# Fitting a minibinder to a DUF6036 protein

A phenylalanine on a helix near the target's C-terminus sits at the heart of this site, with greasy side chains around it and charged ones along the rim. The target is a DUF6036 domain-containing protein from Lachnospiraceae, and the binder is a 64-residue minibinder. All structures here, and all verdicts on binding, come from computation rather than experiment.

Target: MGHSVDDEYLNRENIEEYLDALANQIKEQRIGNHRILIVGGAAMALKYADGRSTVDVDICFREQNNLYKCCQQVSLQFNLPDDWINADVMHSDSFSYALFENAKLYKTFKNVLEVYIVDDLDLYCMKLVSFMPKDVQDTEALAASLKANGISAKDVHDNFIRLYGDEYYLLNDDRKIRFMELQFK

Starting binder: MRRRRRRRRRRRGFRRRRRRYREEVRRPWRRRGGNWSEEMLDALDDLAEDWTDEELEEFLSLFQ

Predicted complex (target, then binder):
């Protein structure tokens, strides 16, 4: 079952509101501190103040995560889809534990929920691996920012190797390489 | 769940898809004075070849 653009109800403001509510639930249920890494469209929405939206908050975590009941309480509180926040990306071809190496702290909510956001170069690579329709615009924005910071096509290539190693063959599509090289020209 | 698995699309829709891309993306983009080069548009056309009809419709809706 796919998502449509018309279903994209999450933006920077309500993502923060829902994460704050999640932190309240973590405190109330006394499940200890949690750290999550936001990727995907939610990461784009938090990085860019241009009105971006998404259908869910894609997260990764390194430690075993006890958040399920807290996430469901937030869903009930705000009448959100059950999967408004989920870790499905950790089972995808774009996921790598190396993503945590360059993650940047975005905000800590209520002293219990540390929210990290994926590095721009890592996010670019993830999107090129999956490369869906919305990724055209997202990679354009990321590439513009990365180039402004001195990142070259070679740096992107080296970063693919850092993230995926031998799994780099999943991206060994000359069309994707050509597209990336053109974006970084 | 993952947004896209490693799916292979049938090539039988190739000519129909290239025609849709030309008429619905390339032509309108040029008419609006878009700043992508012809090389970039060609590279994107090649990548879009693997999209399903639904994914192509999603892409086209972003240009509305």

That phenylalanine is F179. The binder's second helix lies across it, while the following loop and third helix cover the target's F131, M132, P133 and V136. Mutations are always in the binder, and the starting design is our first running best.

## M40→V

M40, on the second helix, rests against the target's F179, L182 and Q183. With valine there, the mutant is expected to be a much weaker binder. No reliable complex emerges. Valine is short, β-branched and a poorer helix former, so it probably cannot replace methionine's flexible reach.

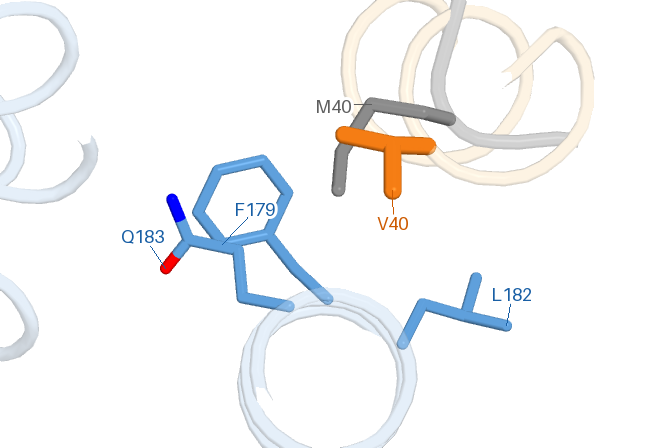
M40→V beside F179, L182 and Q183, with the old side chain gray, the new one orange and target residues blue. The close-ups each come from a single predicted structure, whose polar contacts are dashed; the description keeps to bonds found in a majority of the models.

## R4→H, A43→W, D46→A, L47→Y

R4 grazes the target's M132, A43 faces R178 and F179, D46 holds R175 and R178, and L47 nestles among F131, R175, K176 and F179. We expect a weaker binder from this set. Its placement is uncertain, and either crowding by the new rings or the lost carboxylate could be responsible.

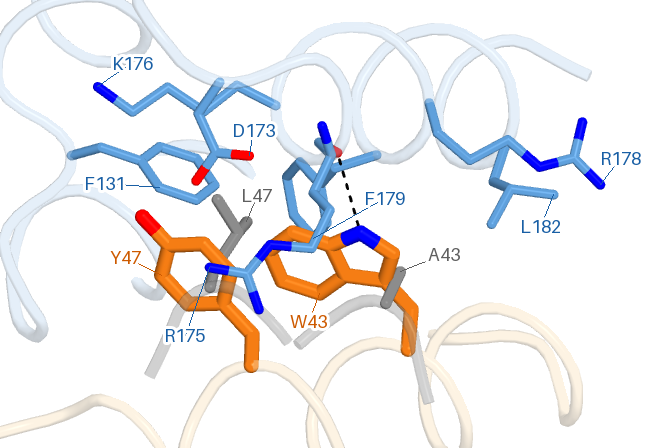
L47→Y and A43→W near the target's F131, R175, R178 and F179.

## S61→E

S61, on the third helix, has no lasting contact with the target. This mutant is expected to bind about equally well and is not kept. The pose moves, but glutamate finds no steady partner either, which may explain the indifference.

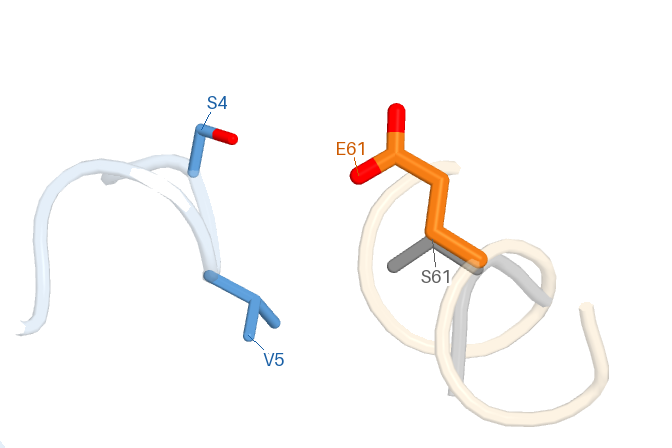
S61→E with the target's S4 and V5.

## R3→K, R4→Y, E55→D, F63→A

R3 and F63 make no steady target contact, R4 skims M132, and E55 leans on M132 and P133. The result is expected to be a stronger binder and becomes the running best. Of the new residues, only D55 consistently touches the target, at P133. The binder resettles, bringing W29 against the target's V136, W36 against F179 and L62 against P133. That added nonpolar contact may be the benefit, though no single mutation can take credit.

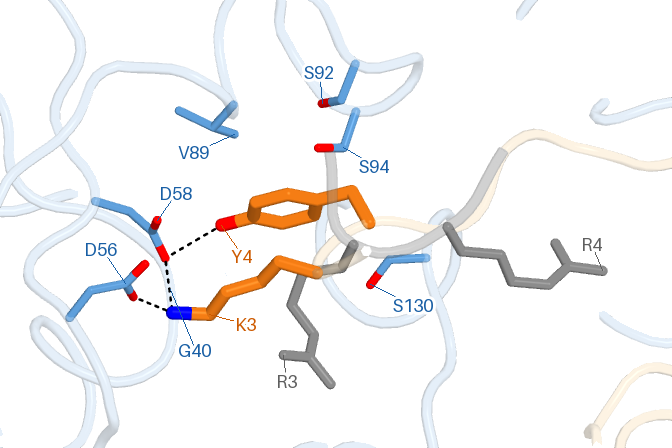
R4→Y and R3→K, with target residues including D56, D58, S92 and S130.

## R5→Q, R6→K, R32→P, E39→I

Here only E39 has a steady partner, the target's L182. The mutant is expected to be a much weaker binder, with no dependable docking. Proline could disrupt the first helix, and isoleucine removes a charge near the target's R178 and K185, but we cannot separate these effects.

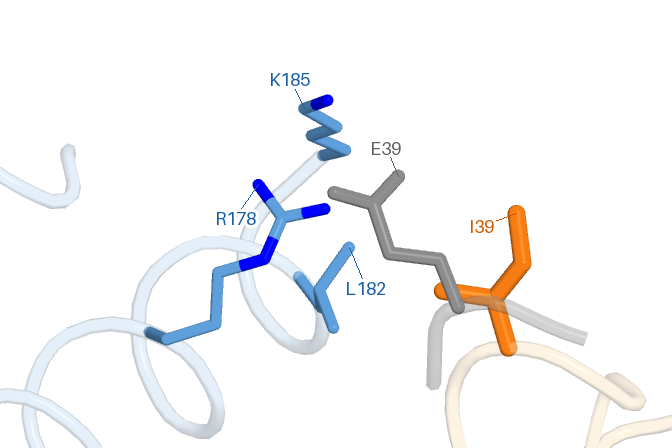
E39→I near the target's R178, L182 and K185.

## D42→S, L47→F, W51→A, F59→Q

D42 brushes the target's R178, L47 sits between F131 and F179, and F59 covers P133 and V136. W51 spans F131, M132, P133 and V136 and hydrogen-bonds to the F131 backbone. Changing them together gives what is expected to be a far weaker binder. The complex is unresolved, plausibly because so much aromatic surface is lost at positions 51 and 59.

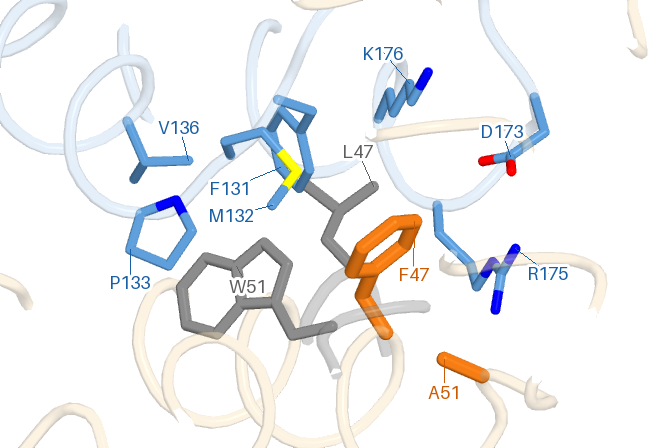
L47→F and W51→A around the target's F131, M132, P133 and V136.

## W51→K

Now the loop tryptophan covering the target's F131, M132, P133 and V136 changes alone. The lysine mutant is expected to be a much weaker binder, and it finds no convincing position. A thin, charged chain is presumably a poor substitute for a broad indole on this nonpolar patch.

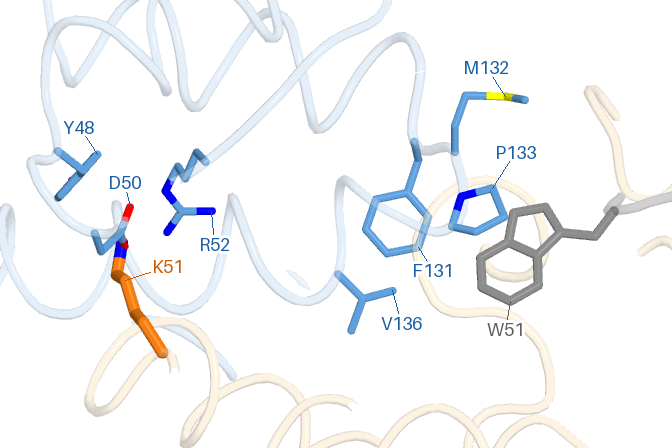
W51→K, laid onto the earlier pose, beside the target's F131, M132, P133 and V136.

## F59→L

F59 lies on the target's P133 and V136. Leucine is expected to make a stronger binder, and we carry it forward. L59 keeps the V136 contact, while the binder's R32 and E39 gain salt bridges to E140 and R178, respectively. Some contacts go, including W51's hydrogen bond to F131. Perhaps the smaller hydrophobe lets the helices settle with their charges better paired.

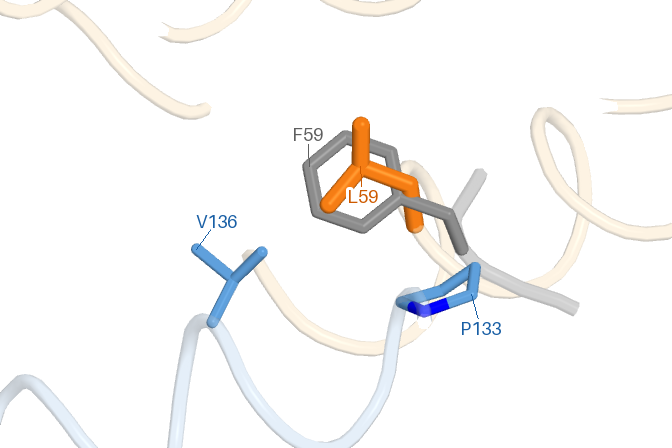
F59→L against the target's P133 and V136.

## R32→L

R32, on the first helix, now pairs with the target's E140. This mutant is expected to be a far weaker binder. Leucine only glances off Q137, and the pose shifts. New hydrogen bonds form elsewhere, but W36 loses its bond to E140 and E39 its bridge to R178. The arginine's charge likely steadies this edge of the interface.

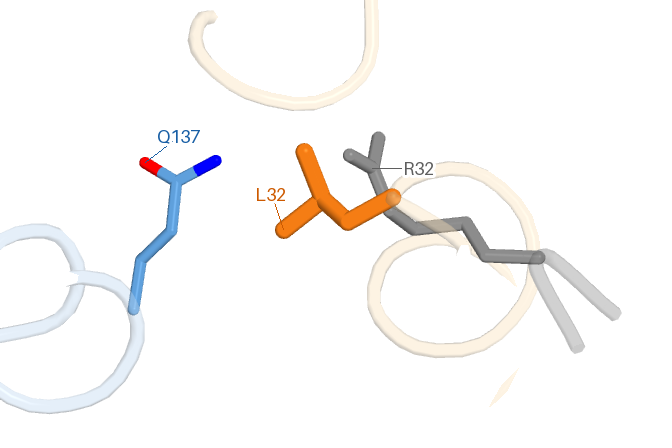
R32→L near the target's Q137, with the old binder laid onto the new pose.

## K3→E, Y4→K, R5→Q, M40→V

In the N-terminal loop, K3 just reaches the target's S130, while Y4 and R5 have no regular partners. M40 still meets F179, L182 and Q183. A much weaker binder is expected, and no trustworthy complex forms. M40→V was damaging alone, so it may suffice to explain this.

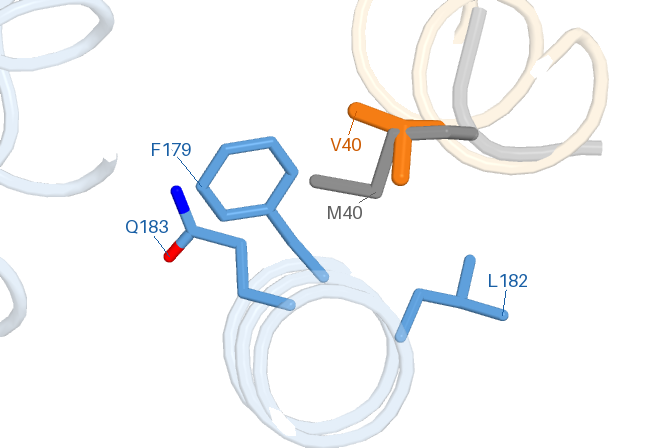
M40→V beside the target's F179, L182 and Q183.

## M1→Q, R5→S, N35→F, D42→Y

M1 and R5 hold nothing steadily, while N35 and D42 lightly touch the target's Q183 and R178, respectively. The combination is expected to be a far weaker binder. Its docking is uncertain, and such sparse original contacts do not explain the loss.

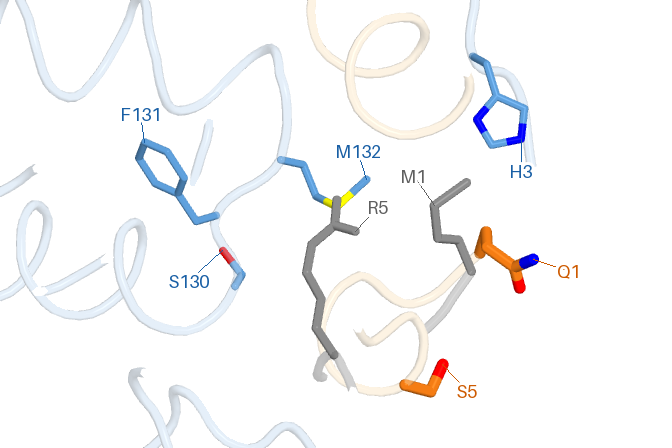
M1→Q and R5→S, laid onto the earlier pose, near the target's H3, S130, F131 and M132.

## D46→G

D46 lies against the target's R175, hydrogen-bonds to it through backbone, and forms a salt bridge with R178. With glycine, we expect a much weaker binder. No stable placement is found. Glycine both removes the acid facing these arginines and tends to loosen helices, and either could matter.

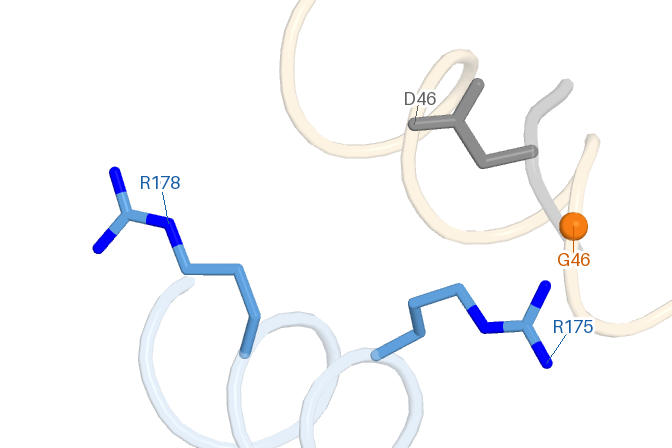
D46→G opposite the target's R175 and R178.

## P28→A

P28 sits in the first helix, without steady target contact. The alanine mutant is expected to be a stronger binder and takes over as the running best. A28 also stays clear of the target, though A43 gains contact with R178 as E39 loses its bridge there. The effect is probably indirect: alanine restores a backbone NH and may regularize the helix carrying W29 and R32.

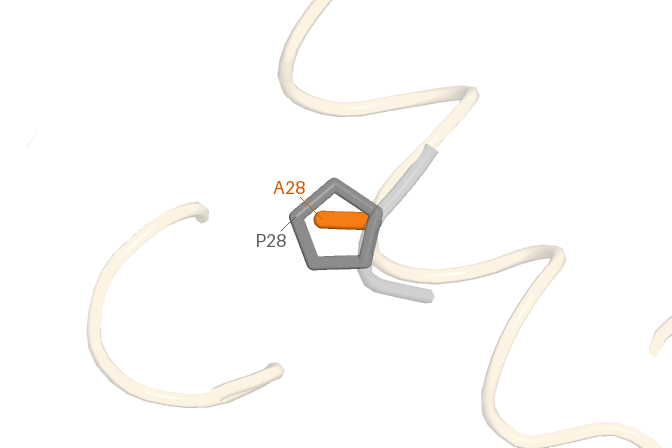
P28→A, with no target residue close enough to draw.

## E39→R, D42→E, D55→G, L59→F

E39 touches the target's L182 and pairs with K185, and D42 grazes R178. D55 meets P133, and L59 now reaches both P133 and V136. This mutant is expected to be a much weaker binder. R39 keeps L182 but puts positive charge beside K185, E42 and G55 contribute little contact, and F59 keeps leucine's partners. In the shifted pose Y4 gains contacts, but L47 leaves F179 and W29 leaves V136. Charge repulsion and the reversal of F59→L are both plausible causes.

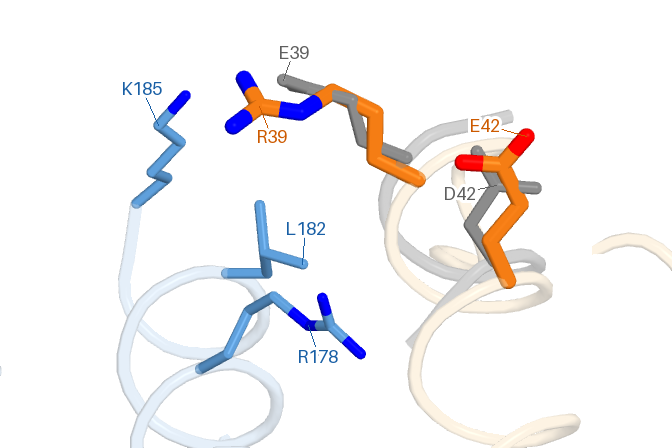
E39→R and D42→E near the target's R178, L182 and K185.

## R32→M, A43→L, D55→P, E58→Q

R32 bridges to the target's E140, A43 faces R178 and F179, and D55 and E58 flank P133. The expectation is a weaker binder. M32 meets Q137, L43 adds R175, P55 adds M132, and Q58 hydrogen-bonds to the K134 backbone. However, the pose moves, the R32 bridge is gone, W36 releases E140, and E39 trades K185 for R178. As with R32→L, losing those links to E140 may outweigh the gains.

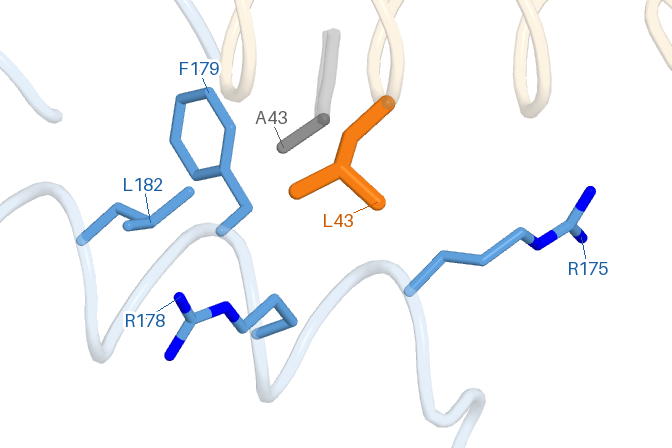
A43→L among the target's R175, R178, F179 and L182.

## E39→W, M40→I, L47→Y, L62→A

E39 holds the target's L182 and K185, M40 and L47 lie on either side of F179, and L62 touches P133 and K134. Together these mutations are expected to yield a far weaker binder, and the complex cannot be modelled with confidence. Isoleucine may share valine's drawbacks at position 40, although the other changes could also contribute.

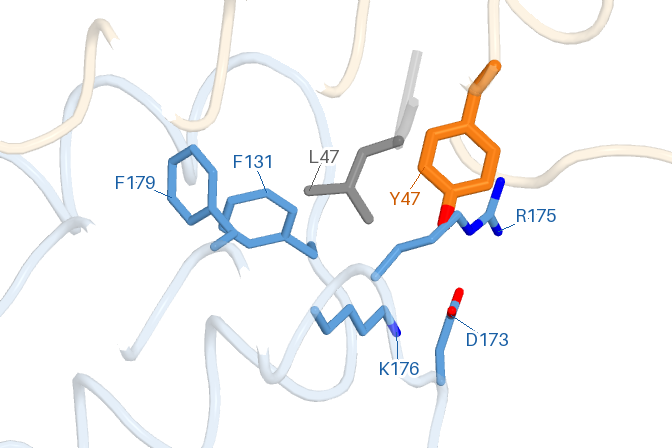
L47→Y, laid onto the earlier pose, near the target's F131, R175, K176 and F179.

## M40→Y, W51→V, E58→S, L62→Q

M40 contacts the target's F179, L182 and Q183, W51 covers the patch from F131 to V136, and E58 and L62 border P133. The mutant is expected to be a much weaker binder. It has no credible docking, perhaps because both main hydrophobic patches are disturbed at once.

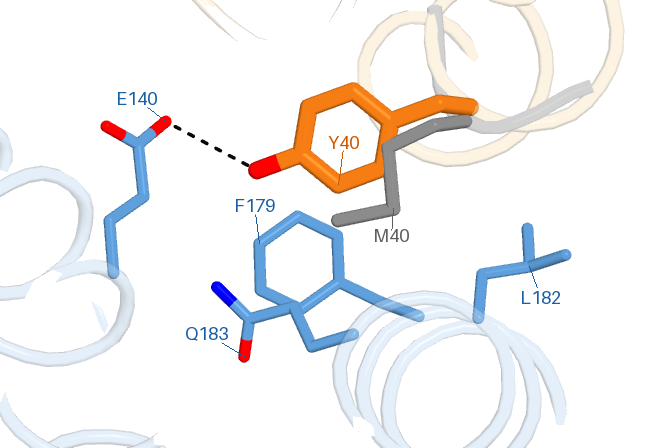
M40→Y near the target's E140, F179, L182 and Q183.

## The resulting design

The overall best is the P28→A mutant, which also carries R3→K, R4→Y, E55→D, F59→L and F63→A. It is expected to be a much stronger binder than the starting design, and its predicted interface is confident.

Final binder: MRKYRRRRRRRRGFRRRRRRYREEVRRAWRRRGGNWSEEMLDALDDLAEDWTDEDLEELLSLAQ

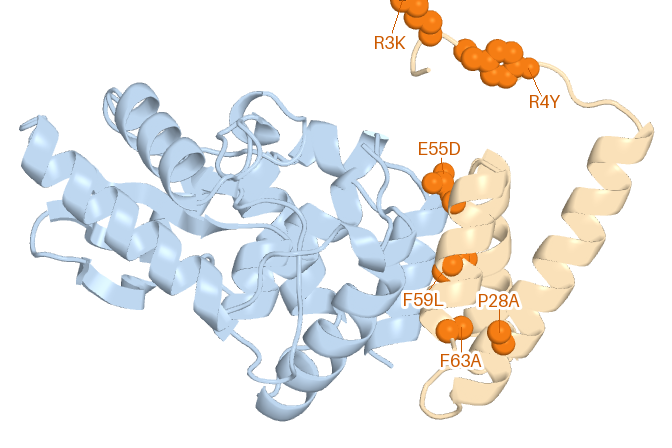
The final complex, with the target pale blue, the binder pale orange and side chains that differ from the start as orange spheres.

## What this target wants

The predictions favor hydrophobic cover over two adjoining patches. Around the target's F179, the binder uses W36, M40, A43, L44 and L47, with flexible methionine preferred to valine at 40. Bulkier residues at 43 and 47 appear only in weaker combinations, so their individual effects remain open. From the target's F131 to V136, the predictions favor a broad tryptophan at binder position 51 and leucine over phenylalanine at 59, with W29 and L62 alongside.

At the rim, they favor complementary charge: the binder's R32 against E140, D46 and D50 facing R175, with D46 also reaching R178, and E39 against K185. Behind the interface, alanine does better than proline at 28. The changes to avoid are a charge or a small side chain at 51, β-branching at 40, a hydrophobe at 32, glycine at 46 and, less certainly, a positive residue at 39.